# A Helical Minibinder at the Surface of OTU1

The target is human ubiquitin thioesterase OTU1, an enzyme that removes ubiquitin from other proteins.

Target sequence: AFTKRGASSYVRETLPVLTRTVVPADNSALFTSVYYVVEGGVLNPACAPEMRRLIAQIVASDPDFYSEAILGKTNQEYCDWIKRDDTWGGAIEISILSKFYQCEICVVDTQTVRIDRFGEDAGYTKRVLLIYDGIHYDPLQRNFPDPDTPPLTIFSSNDDIVLVQALELADEARRRRQFTDVN

Starting minibinder, 66 residues: VTRSLSEFLGERLQRLIRRARAGDPEAERQYEALSRDIRRFKGRGDPEMVYAARLLDEIAALRARR

The two are predicted to dock like this:
């Protein structure tokens, strides 16, 4: 008799899939997630204080660009604010980190199923991906069927397939939340 | 796909317009300050400010018709 066991296992094992890696929900998930993807898949939540200080240093070094109008608070207030371990990073921090790491940072939002691209027109050759649900950030990686092949977190900026995969993942996550909320 | 810093600044501009229409004079000052900075840093060649300035021009044109 034909068994479907091998076919199902084979399909899953032969196709690269995009998955999220869950980082601690500790107000610093953005920084931990960015560190993870730019370092090739390294989970290190201890990175966050240093990344917050780096951002504050960059912001403080250019108060003309990082003005109260751009930041929504004074340059000094912003620097003090971002160095606290209970504040959430967002668009300004991602923009800074994109420039610092010289990579396009793509954030797929599970609520809207849209991708926000940071550094899109800067000519970067590298792309990294995060997933965001309105509260929490997690990094994304491509997994390969061969367990000896490490996951990939840094993509070519021309890899449009990974963007489609990210949208599919975000749409699935949104559907799971809707079923969970109803059930 | 959207341009995230430019979209963030565009959304802030639109919120400032709504607050200014509601009579908040600080919102008007903040709108003018943000507008000047966006245009100035477009002039420095910042790619994200180029897109923010495009959004600002559209927003300002719509605002002027109202």
């Amino acid at each position: 008799a034909f068994t479907k066991r091998g076919a199902s296992s084979y399909v899953r094992e032969t196709l690269p899939v995009l998955t999220r890696t869950v980082v601690p929900a500790d107000n610093s998930a953005l920084f931990t997630s960015v560190y993870y993807v730019v370092e090739g898949g390294v989970l290190n939540p201890a990175c966050a204080p240093e990344m917050r200080r780096l951002i504050a240093q960059i912001v403080a070094s250019d108060p003309d660009f990082y003005s109260e109008a751009i930041l929504g608070k004074t340059n000094q207030e912003y620097c003090d604010w971002i160095k606290r371990d209970d504040t959430w990073g967002g668009a300004i921090e991602i923009s800074i980190l994109s420039k610092f790491y010289q990579c396009e940072i793509c954030v797929v939002d599970t609520q809207t199923v849209r991708i926000d691209r940071f550094g899109e027109d800067a000519g970067y050759t590298k792309r990294v991906l995060l997933i965001y649900d309105g509260i929490h950030y997690d990094p994304l990686q491509r997994n390969f069927p061969d367990p000896d092949t490490p996951p990939l977190t840094i993509f070519s900026s021309n890899d449009d397939i990974v963007l489609v995969q990210a949208l599919e993942l975000a749409d699935e996550a949104r559907r799971r939340r809707q079923f969970t909320d109803v059930n | 796909v959207t341009r995230s810093l430019s979209e963030f600044l565009g959304e802030r501009l639109q919120r400032l317009i709504r607050r200014a229409r509601a009579g908040d004079p600080e919102a008007e000052r903040q709108y003018e300050a943000l507008s000047r900075d966006i245009r100035r840093f477009k002039g420095r060649g910042d790619p994200e400010m180029v897109y923010a300035a495009r959004l600002l021009d559209e927003i300002a044109a719509l605002r002027a018709r109202r």

The site spans helices, loops and strands. One side presents the target's nonpolar Phe65, Ala69 and Ile70 beside Asp64 and Ser67. A helix contributes Ala91, Ile92, Ser95 and Lys99, while a strand carrying Arg114, Asp116 and Phe118 leads into a loop bearing Asp121. The binder meets this surface with three helices, a connecting loop and its N-terminal segment.

All structures and binding outcomes here come from computation, and none is a laboratory measurement. Each step mutates the baseline, the best design so far, and is judged against it. Mutations always refer to the binder.

## 1. Leu5Met + Arg12Val

Leu5Met + Arg12Val is predicted to bind more loosely than the baseline. In the binder's first helix, Leu5 rests against target Ser95, and Arg12 hydrogen-bonds to the backbone of target Ala69 and Ile70. The variant has no reliable bound pose. Valine's side chain cannot donate those bonds, a plausible cause, though the more flexible methionine may contribute.

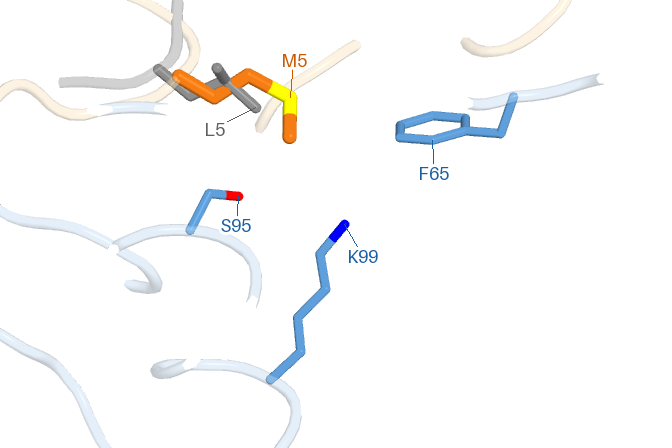
Leu5Met near target Phe65, Ser95 and Lys99, overlaid on the earlier pose, with the old side chain gray, the new one orange and target residues blue. Each close-up shows one of several predicted models, with close polar atoms joined by dashes; the text goes by what most predictions agree on, which may be fewer bonds.

## 2. Ser4Val + Ser35Ala

With Ser4Val + Ser35Ala, affinity is expected to increase. In the N-terminal loop, binder Ser4 touches target Phe118, whereas valine also reaches Asp116. Position 35, in the second helix, makes no lasting contact in either form. Valine's larger nonpolar surface may improve packing, but neither mutation is tested alone. The pair becomes part of the baseline.

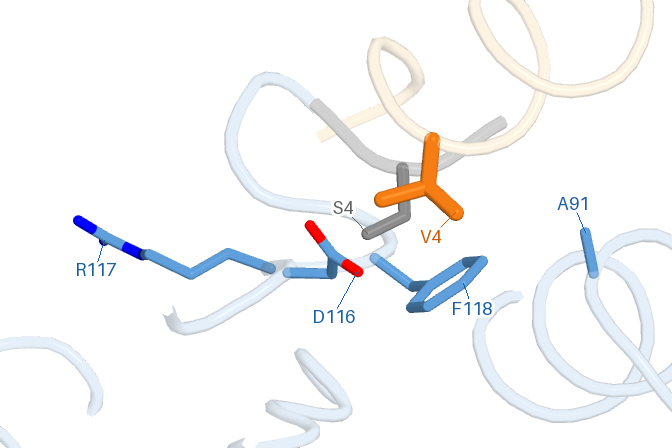
Ser4Val beside target Ala91, Asp116, Arg117 and Phe118.

## 3. Thr2Leu

As for Thr2Leu, the modelled binder ends up binding about as well as before. Its loop residue Thr2 only grazes target Arg117, while leucine settles against target Ile94, Val107, Phe118 and Tyr132. This hydrophobic patch suits leucine chemically, so the contacts do not explain the lack of gain. The baseline keeps threonine.

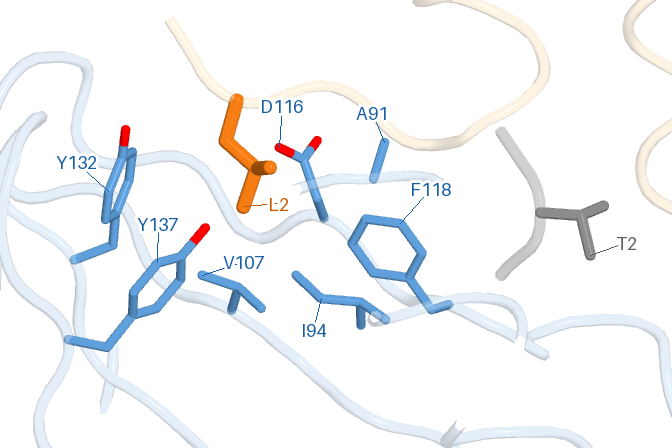
Thr2Leu in the new pose, among target Ala91, Ile94, Val107, Asp116, Phe118, Tyr132 and Tyr137.

## 4. Thr2Leu + Glu11Asp

For the Thr2Leu + Glu11Asp variant, predicted affinity stays level. Leucine finds the same patch, here also touching target Ala91 and Tyr137. Binder position 11, in the first helix, keeps its charge and has no consistent partner before or after shortening. Broader contact again brings no clear advantage, and neither mutation is retained.

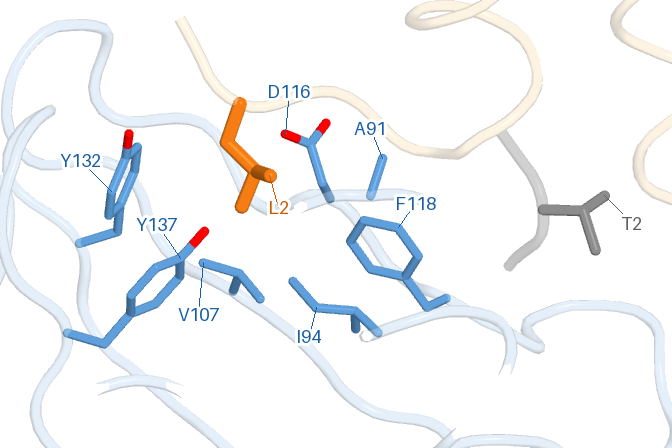
Thr2Leu in this variant's pose, with target Ala91, Ile94, Val107, Asp116, Phe118, Tyr132 and Tyr137.

## 5. Glu7Phe + Arg44Trp

What Glu7Phe + Arg44Trp does is sharply reduce predicted binding. Binder Glu7, in the first helix, forms a salt bridge with target Arg114 while lying near the like-charged Asp116. Binder Arg44, in the second helix, pairs with target Asp64. Neutral aromatic rings can replace neither ion pair, which may be why the variant cannot be placed reliably. It is discarded.

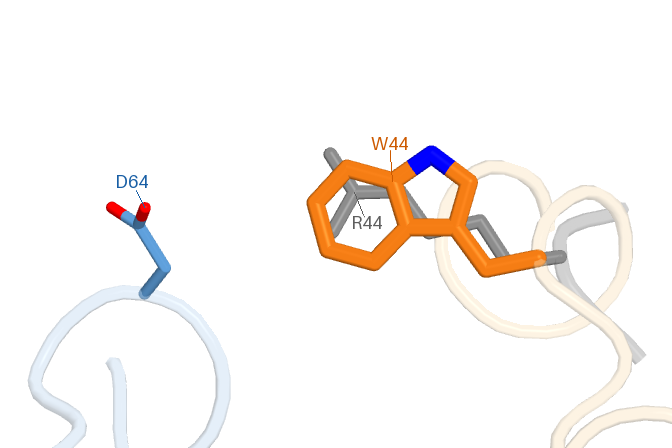
Arg44Trp beside target Asp64.

## 6. Glu7Arg

Glu7Arg is flagged by the prediction as far looser than the baseline. No dependable pose emerges. Reversing the charge could favor target Asp116, but it sets a positive group against Arg114, the former salt-bridge partner. The result suggests that attraction to Arg114 matters more than repulsion from Asp116.

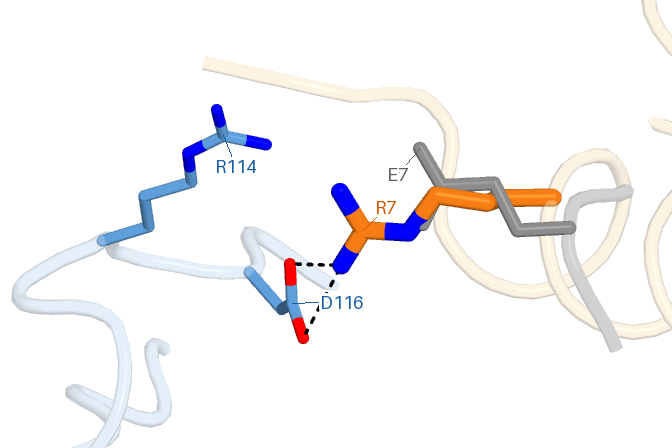
Glu7Arg with target Arg114 and Asp116.

## 7. Glu7Lys

With Glu7Lys, affinity is expected to decrease steeply. Lysine also removes the acid that pairs with target Arg114, and the binder's placement is again uncertain. Since differently shaped cations fare alike, charge seems a likelier cause than shape. Glu7 stays.

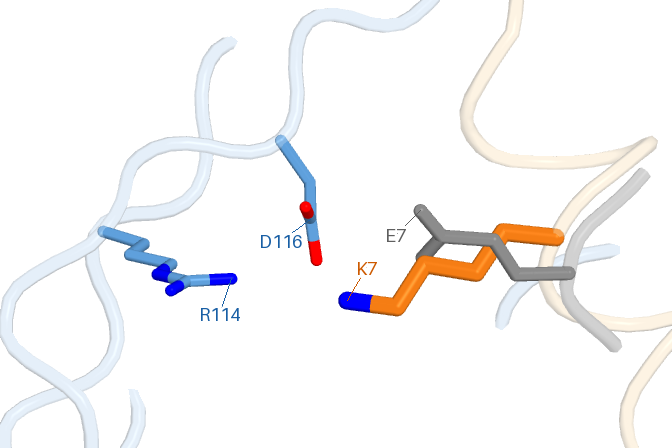
Glu7Lys with target Arg114 and Asp116.

## 8. Asp46Val

As for Asp46Val, the binder ends up binding worse in the model. This position lies in the loop between the second and third helices, and here both aspartate and valine merely brush target Phe65. Nearby, however, binder Glu48 loses its hydrogen bond to target Ser95. Aspartate often stabilizes the start of a helix, so valine may act indirectly by shifting the third helix. It is not kept.

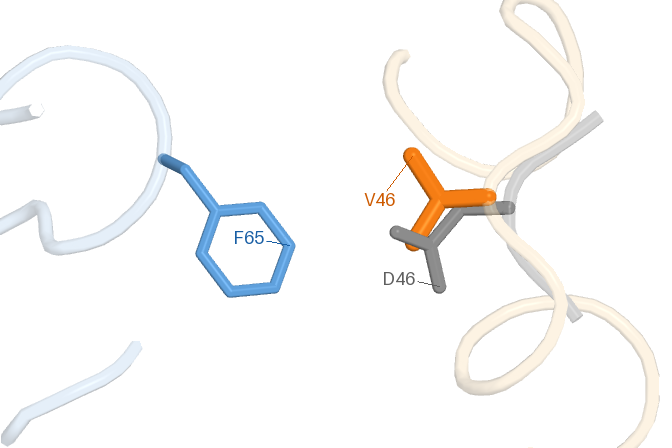
Asp46Val next to target Phe65.

## 9. Arg12Ala + Leu34Pro

For the Arg12Ala + Leu34Pro variant, computed affinity falls far below the baseline's. Binder Arg12 hydrogen-bonds to the backbone of target Ala69, Ile70 and Leu71, while Leu34, from the second helix, covers Ala69 and Ile70. The variant yields no trustworthy complex. Alanine removes the donor group and proline tends to break helices, so either could loosen the hold on this segment.

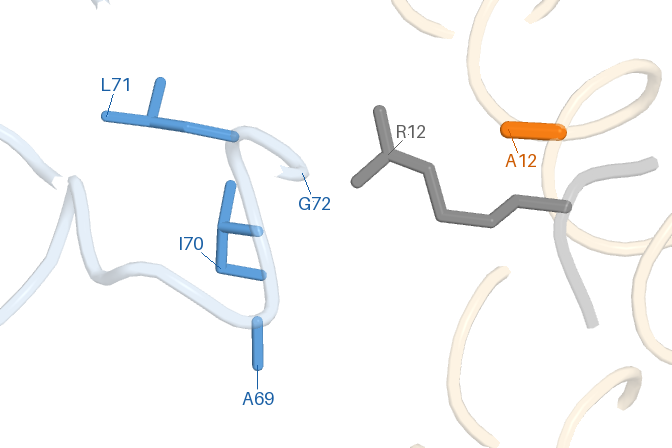
Arg12Ala overlaid on the earlier pose, with target Ala69, Ile70, Leu71 and Gly72.

## 10. Arg12Tyr

The effect of Arg12Tyr is to cut predicted binding severely. The pose becomes uncertain, this time with position 12 as the only change. Arginine's guanidinium can donate to several backbone carbonyls along target Ala69 to Leu71, an arrangement that a hydroxyl on a rigid ring probably cannot reproduce.

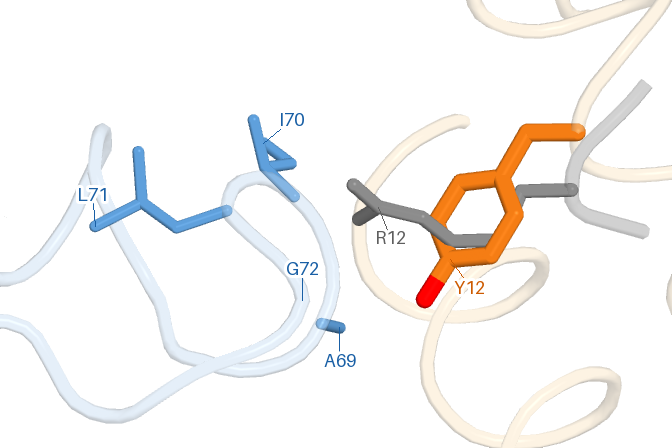
Arg12Tyr beside target Ala69, Ile70, Leu71 and Gly72.

## 11. Val1Ala + Glu7Leu

Val1Ala + Glu7Leu is predicted to bind much more loosely than the baseline. The binder's terminal Val1 only skims target Glu120 and Asp121, whereas Glu7 pairs with Arg114. No convincing pose remains. Loss of that salt bridge would fit the earlier results at position 7, although the alanine's share is unknown.

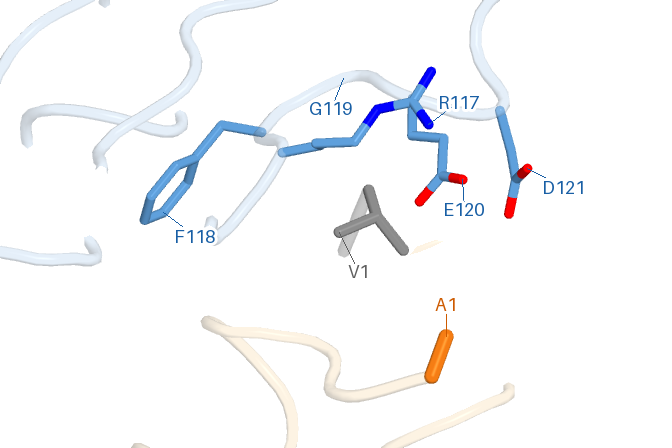
Val1Ala overlaid on the earlier pose, along target Arg117 through Asp121.

## 12. Val1Ile + Glu7Gln

With Val1Ile + Glu7Gln, affinity is expected to decrease. Isoleucine enlarges a residue at the fringe of the interface, and glutamine keeps glutamate's approximate shape without the charge that attracts target Arg114. The loss is milder than in step 11, perhaps because glutamine remains polar, but the unreliable pose and the accompanying mutation leave this open. The baseline stands.

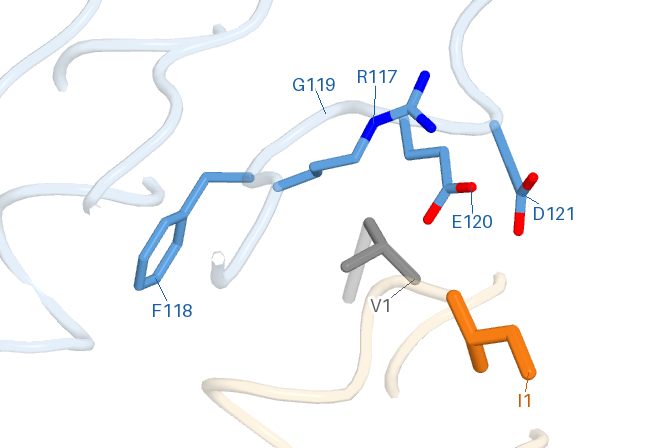
Val1Ile overlaid on the earlier pose, along target Arg117 through Asp121.

## 13. Thr2Leu + Leu16Tyr

As for Thr2Leu + Leu16Tyr, the modelled binder ends up binding better. Position 2 again exchanges a glancing contact with target Arg117 for packing against Ile94, Val107, Phe118 and Tyr132. Binder position 16, in the first helix, has no stable contact as leucine or tyrosine. Because Thr2Leu alone is neutral on this same baseline, Tyr16 appears to make the difference, at least alongside Leu2, though the contacts do not show how. Both mutations are carried forward.

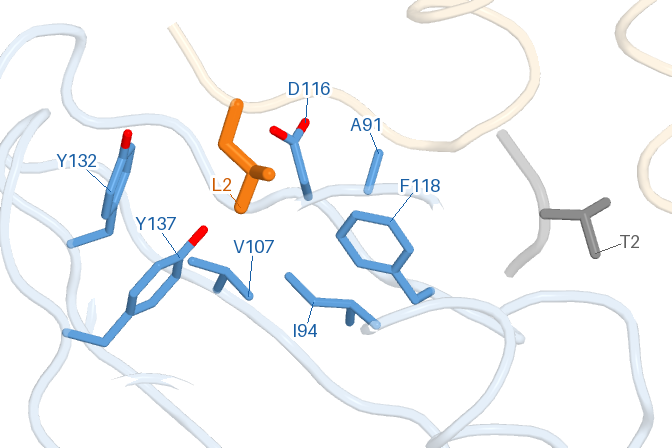
Thr2Leu in the new pose, surrounded by target Ala91, Ile94, Val107, Asp116, Phe118, Tyr132 and Tyr137.

## 14. Leu34Ile + Phe41Tyr

For the Leu34Ile + Phe41Tyr variant, predicted affinity falls sharply. In the binder's second helix, Leu34 lies against target Ala69 and Ile70, and Phe41 against Asp64 and Phe65. Both mutations are conservative, yet no credible pose survives. Isoleucine branches closer to the backbone, and tyrosine adds a hydroxyl that needs room and a partner. Either might disturb a close fit.

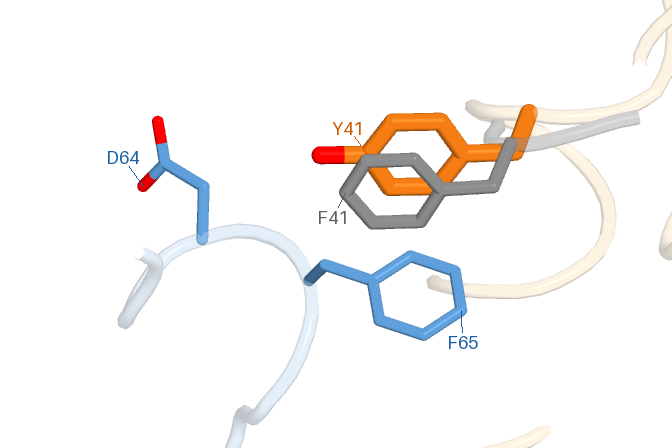
Phe41Tyr overlaid on the earlier pose, with target Asp64 and Phe65.

## 15. Asp37Leu

What Asp37Leu does is greatly weaken computed binding. Binder Asp37, in the second helix, hydrogen-bonds to target Ser67 and leans on Ile70. Leucine might preserve the packing but cannot accept the bond, and the variant has no well-defined placement. The polar contact probably helps hold this helix in register.

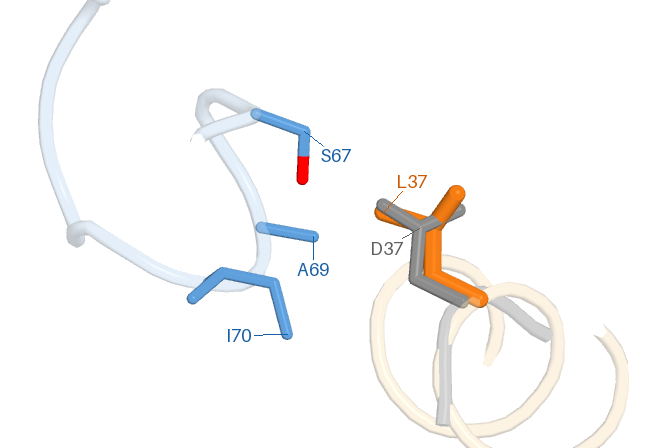
Asp37Leu overlaid on the earlier pose, with target Ser67, Ala69 and Ile70.

## 16. Leu2Arg + Leu5Ser

Leu2Arg + Leu5Ser comes out far looser than the baseline in the prediction. Binder Leu2 occupies the patch around target Val107 and Phe118, and Leu5 adjoins Ser95. Arginine would bring a charge into nonpolar surroundings, while serine would remove packing from the first helix. With no secure pose and both changed together, the cause remains unresolved.

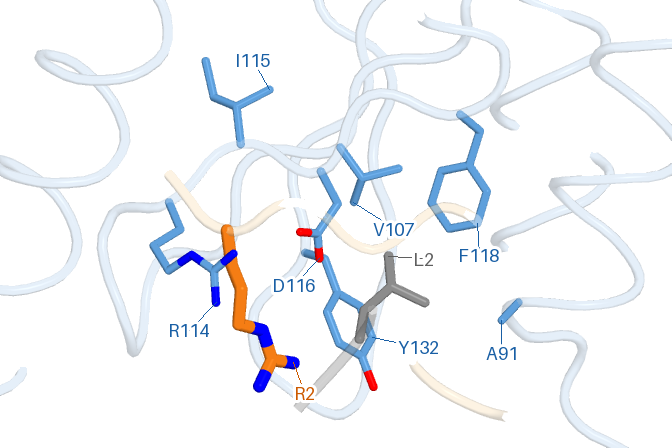
Leu2Arg overlaid on the earlier pose, among target Ala91, Val107, Arg114, Ile115, Asp116, Phe118 and Tyr132.

## 17. Tyr51Ser

With Tyr51Ser, affinity is expected to increase greatly. In the third helix, binder Tyr51 lies against target Asp121, which serine scarcely reaches. Removing a bulky ring beside a charged loop may let the rest of the binder seat better, or leave the carboxylate better hydrated. The reduced contact alone does not explain so large a gain. Ser51 enters the baseline.

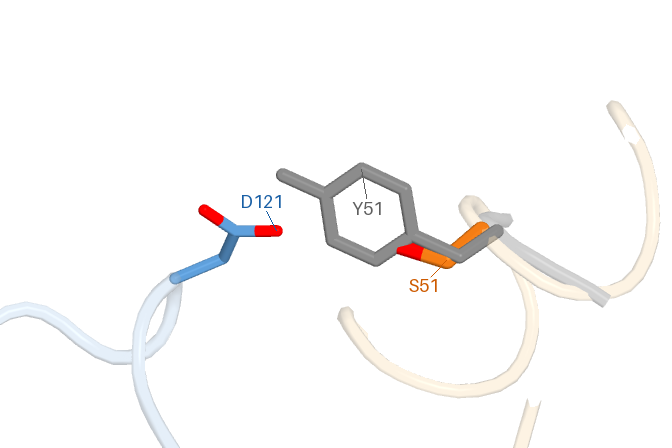
Tyr51Ser beside target Asp121.

## 18. Val4Ser + Asp46Thr

As for Val4Ser + Asp46Thr, the binder ends up binding far worse in the model. In this baseline, binder Val4 contacts target Asp116, Arg117 and Phe118, while binder Asp46 rests on Phe65 and forms a salt bridge with Lys99. The variant gives up both nonpolar bulk and a negative charge, and its pose is unreliable. The loss agrees with steps 2 and 8 but cannot be assigned to either mutation. Neither is kept.

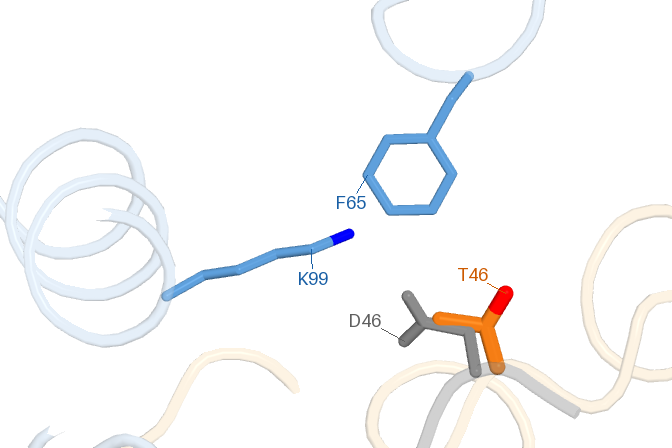
Asp46Thr with target Phe65 and Lys99.

## The resulting design

The best design is that of step 17, carrying Thr2Leu + Ser4Val + Leu16Tyr + Ser35Ala + Tyr51Ser. It is predicted to bind far better than the starting design, and its interface is modelled with confidence.

Final sequence: VLRVLSEFLGERLQRYIRRARAGDPEAERQYEALARDIRRFKGRGDPEMVSAARLLDEIAALRARR

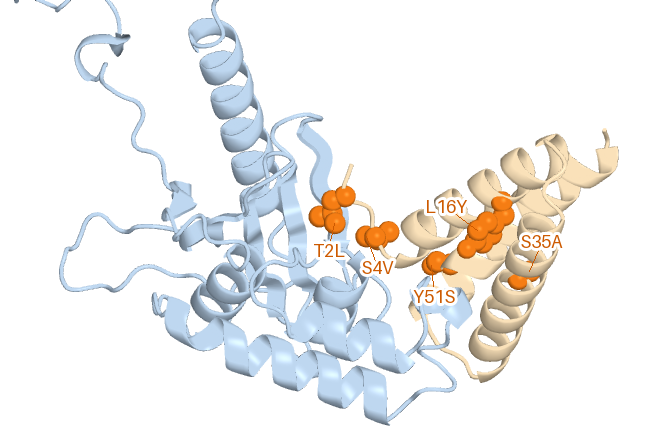
The whole final complex, with the target pale blue, the binder pale orange and side chains that differ from the start as orange spheres.

## What OTU1 asks of a binder

Along target Asp64 to Leu71, the predictions favor specific polar contacts flanked by close packing. The clearest cases are binder Arg12, donating to the target backbone, and Asp37, bonding to Ser67. Binder Leu34 and Phe41 supply nonpolar surface and tolerate even conservative replacement poorly when changed together. In the final model, binder Arg40 also pairs with Asp64 and Met49 covers Phe65, though neither is varied.

At the target helix running from Ala91 to Lys99, the favored design places hydrophobic Leu5 and Phe8 against Ile92 and its neighbors, and acidic Asp46 and Glu48 against Lys99. Toward the strands, it has nonpolar side chains at binder positions 2 and 4 around target Phe118, although Leu2 alone brings no gain. Glutamate is preferred at position 7: every variant replacing it fares worse, even though its salt bridge to target Arg114 is not evident in the final model. At position 51, small serine is strongly favored over tyrosine. Tyr16 and Ala35 accompany predicted gains without steadily touching the target.

The predictions argue against a positive charge at binder position 7, against exchanging Arg12, Asp37 or Asp46 for hydrophobic side chains, and against assuming that more contact means tighter binding.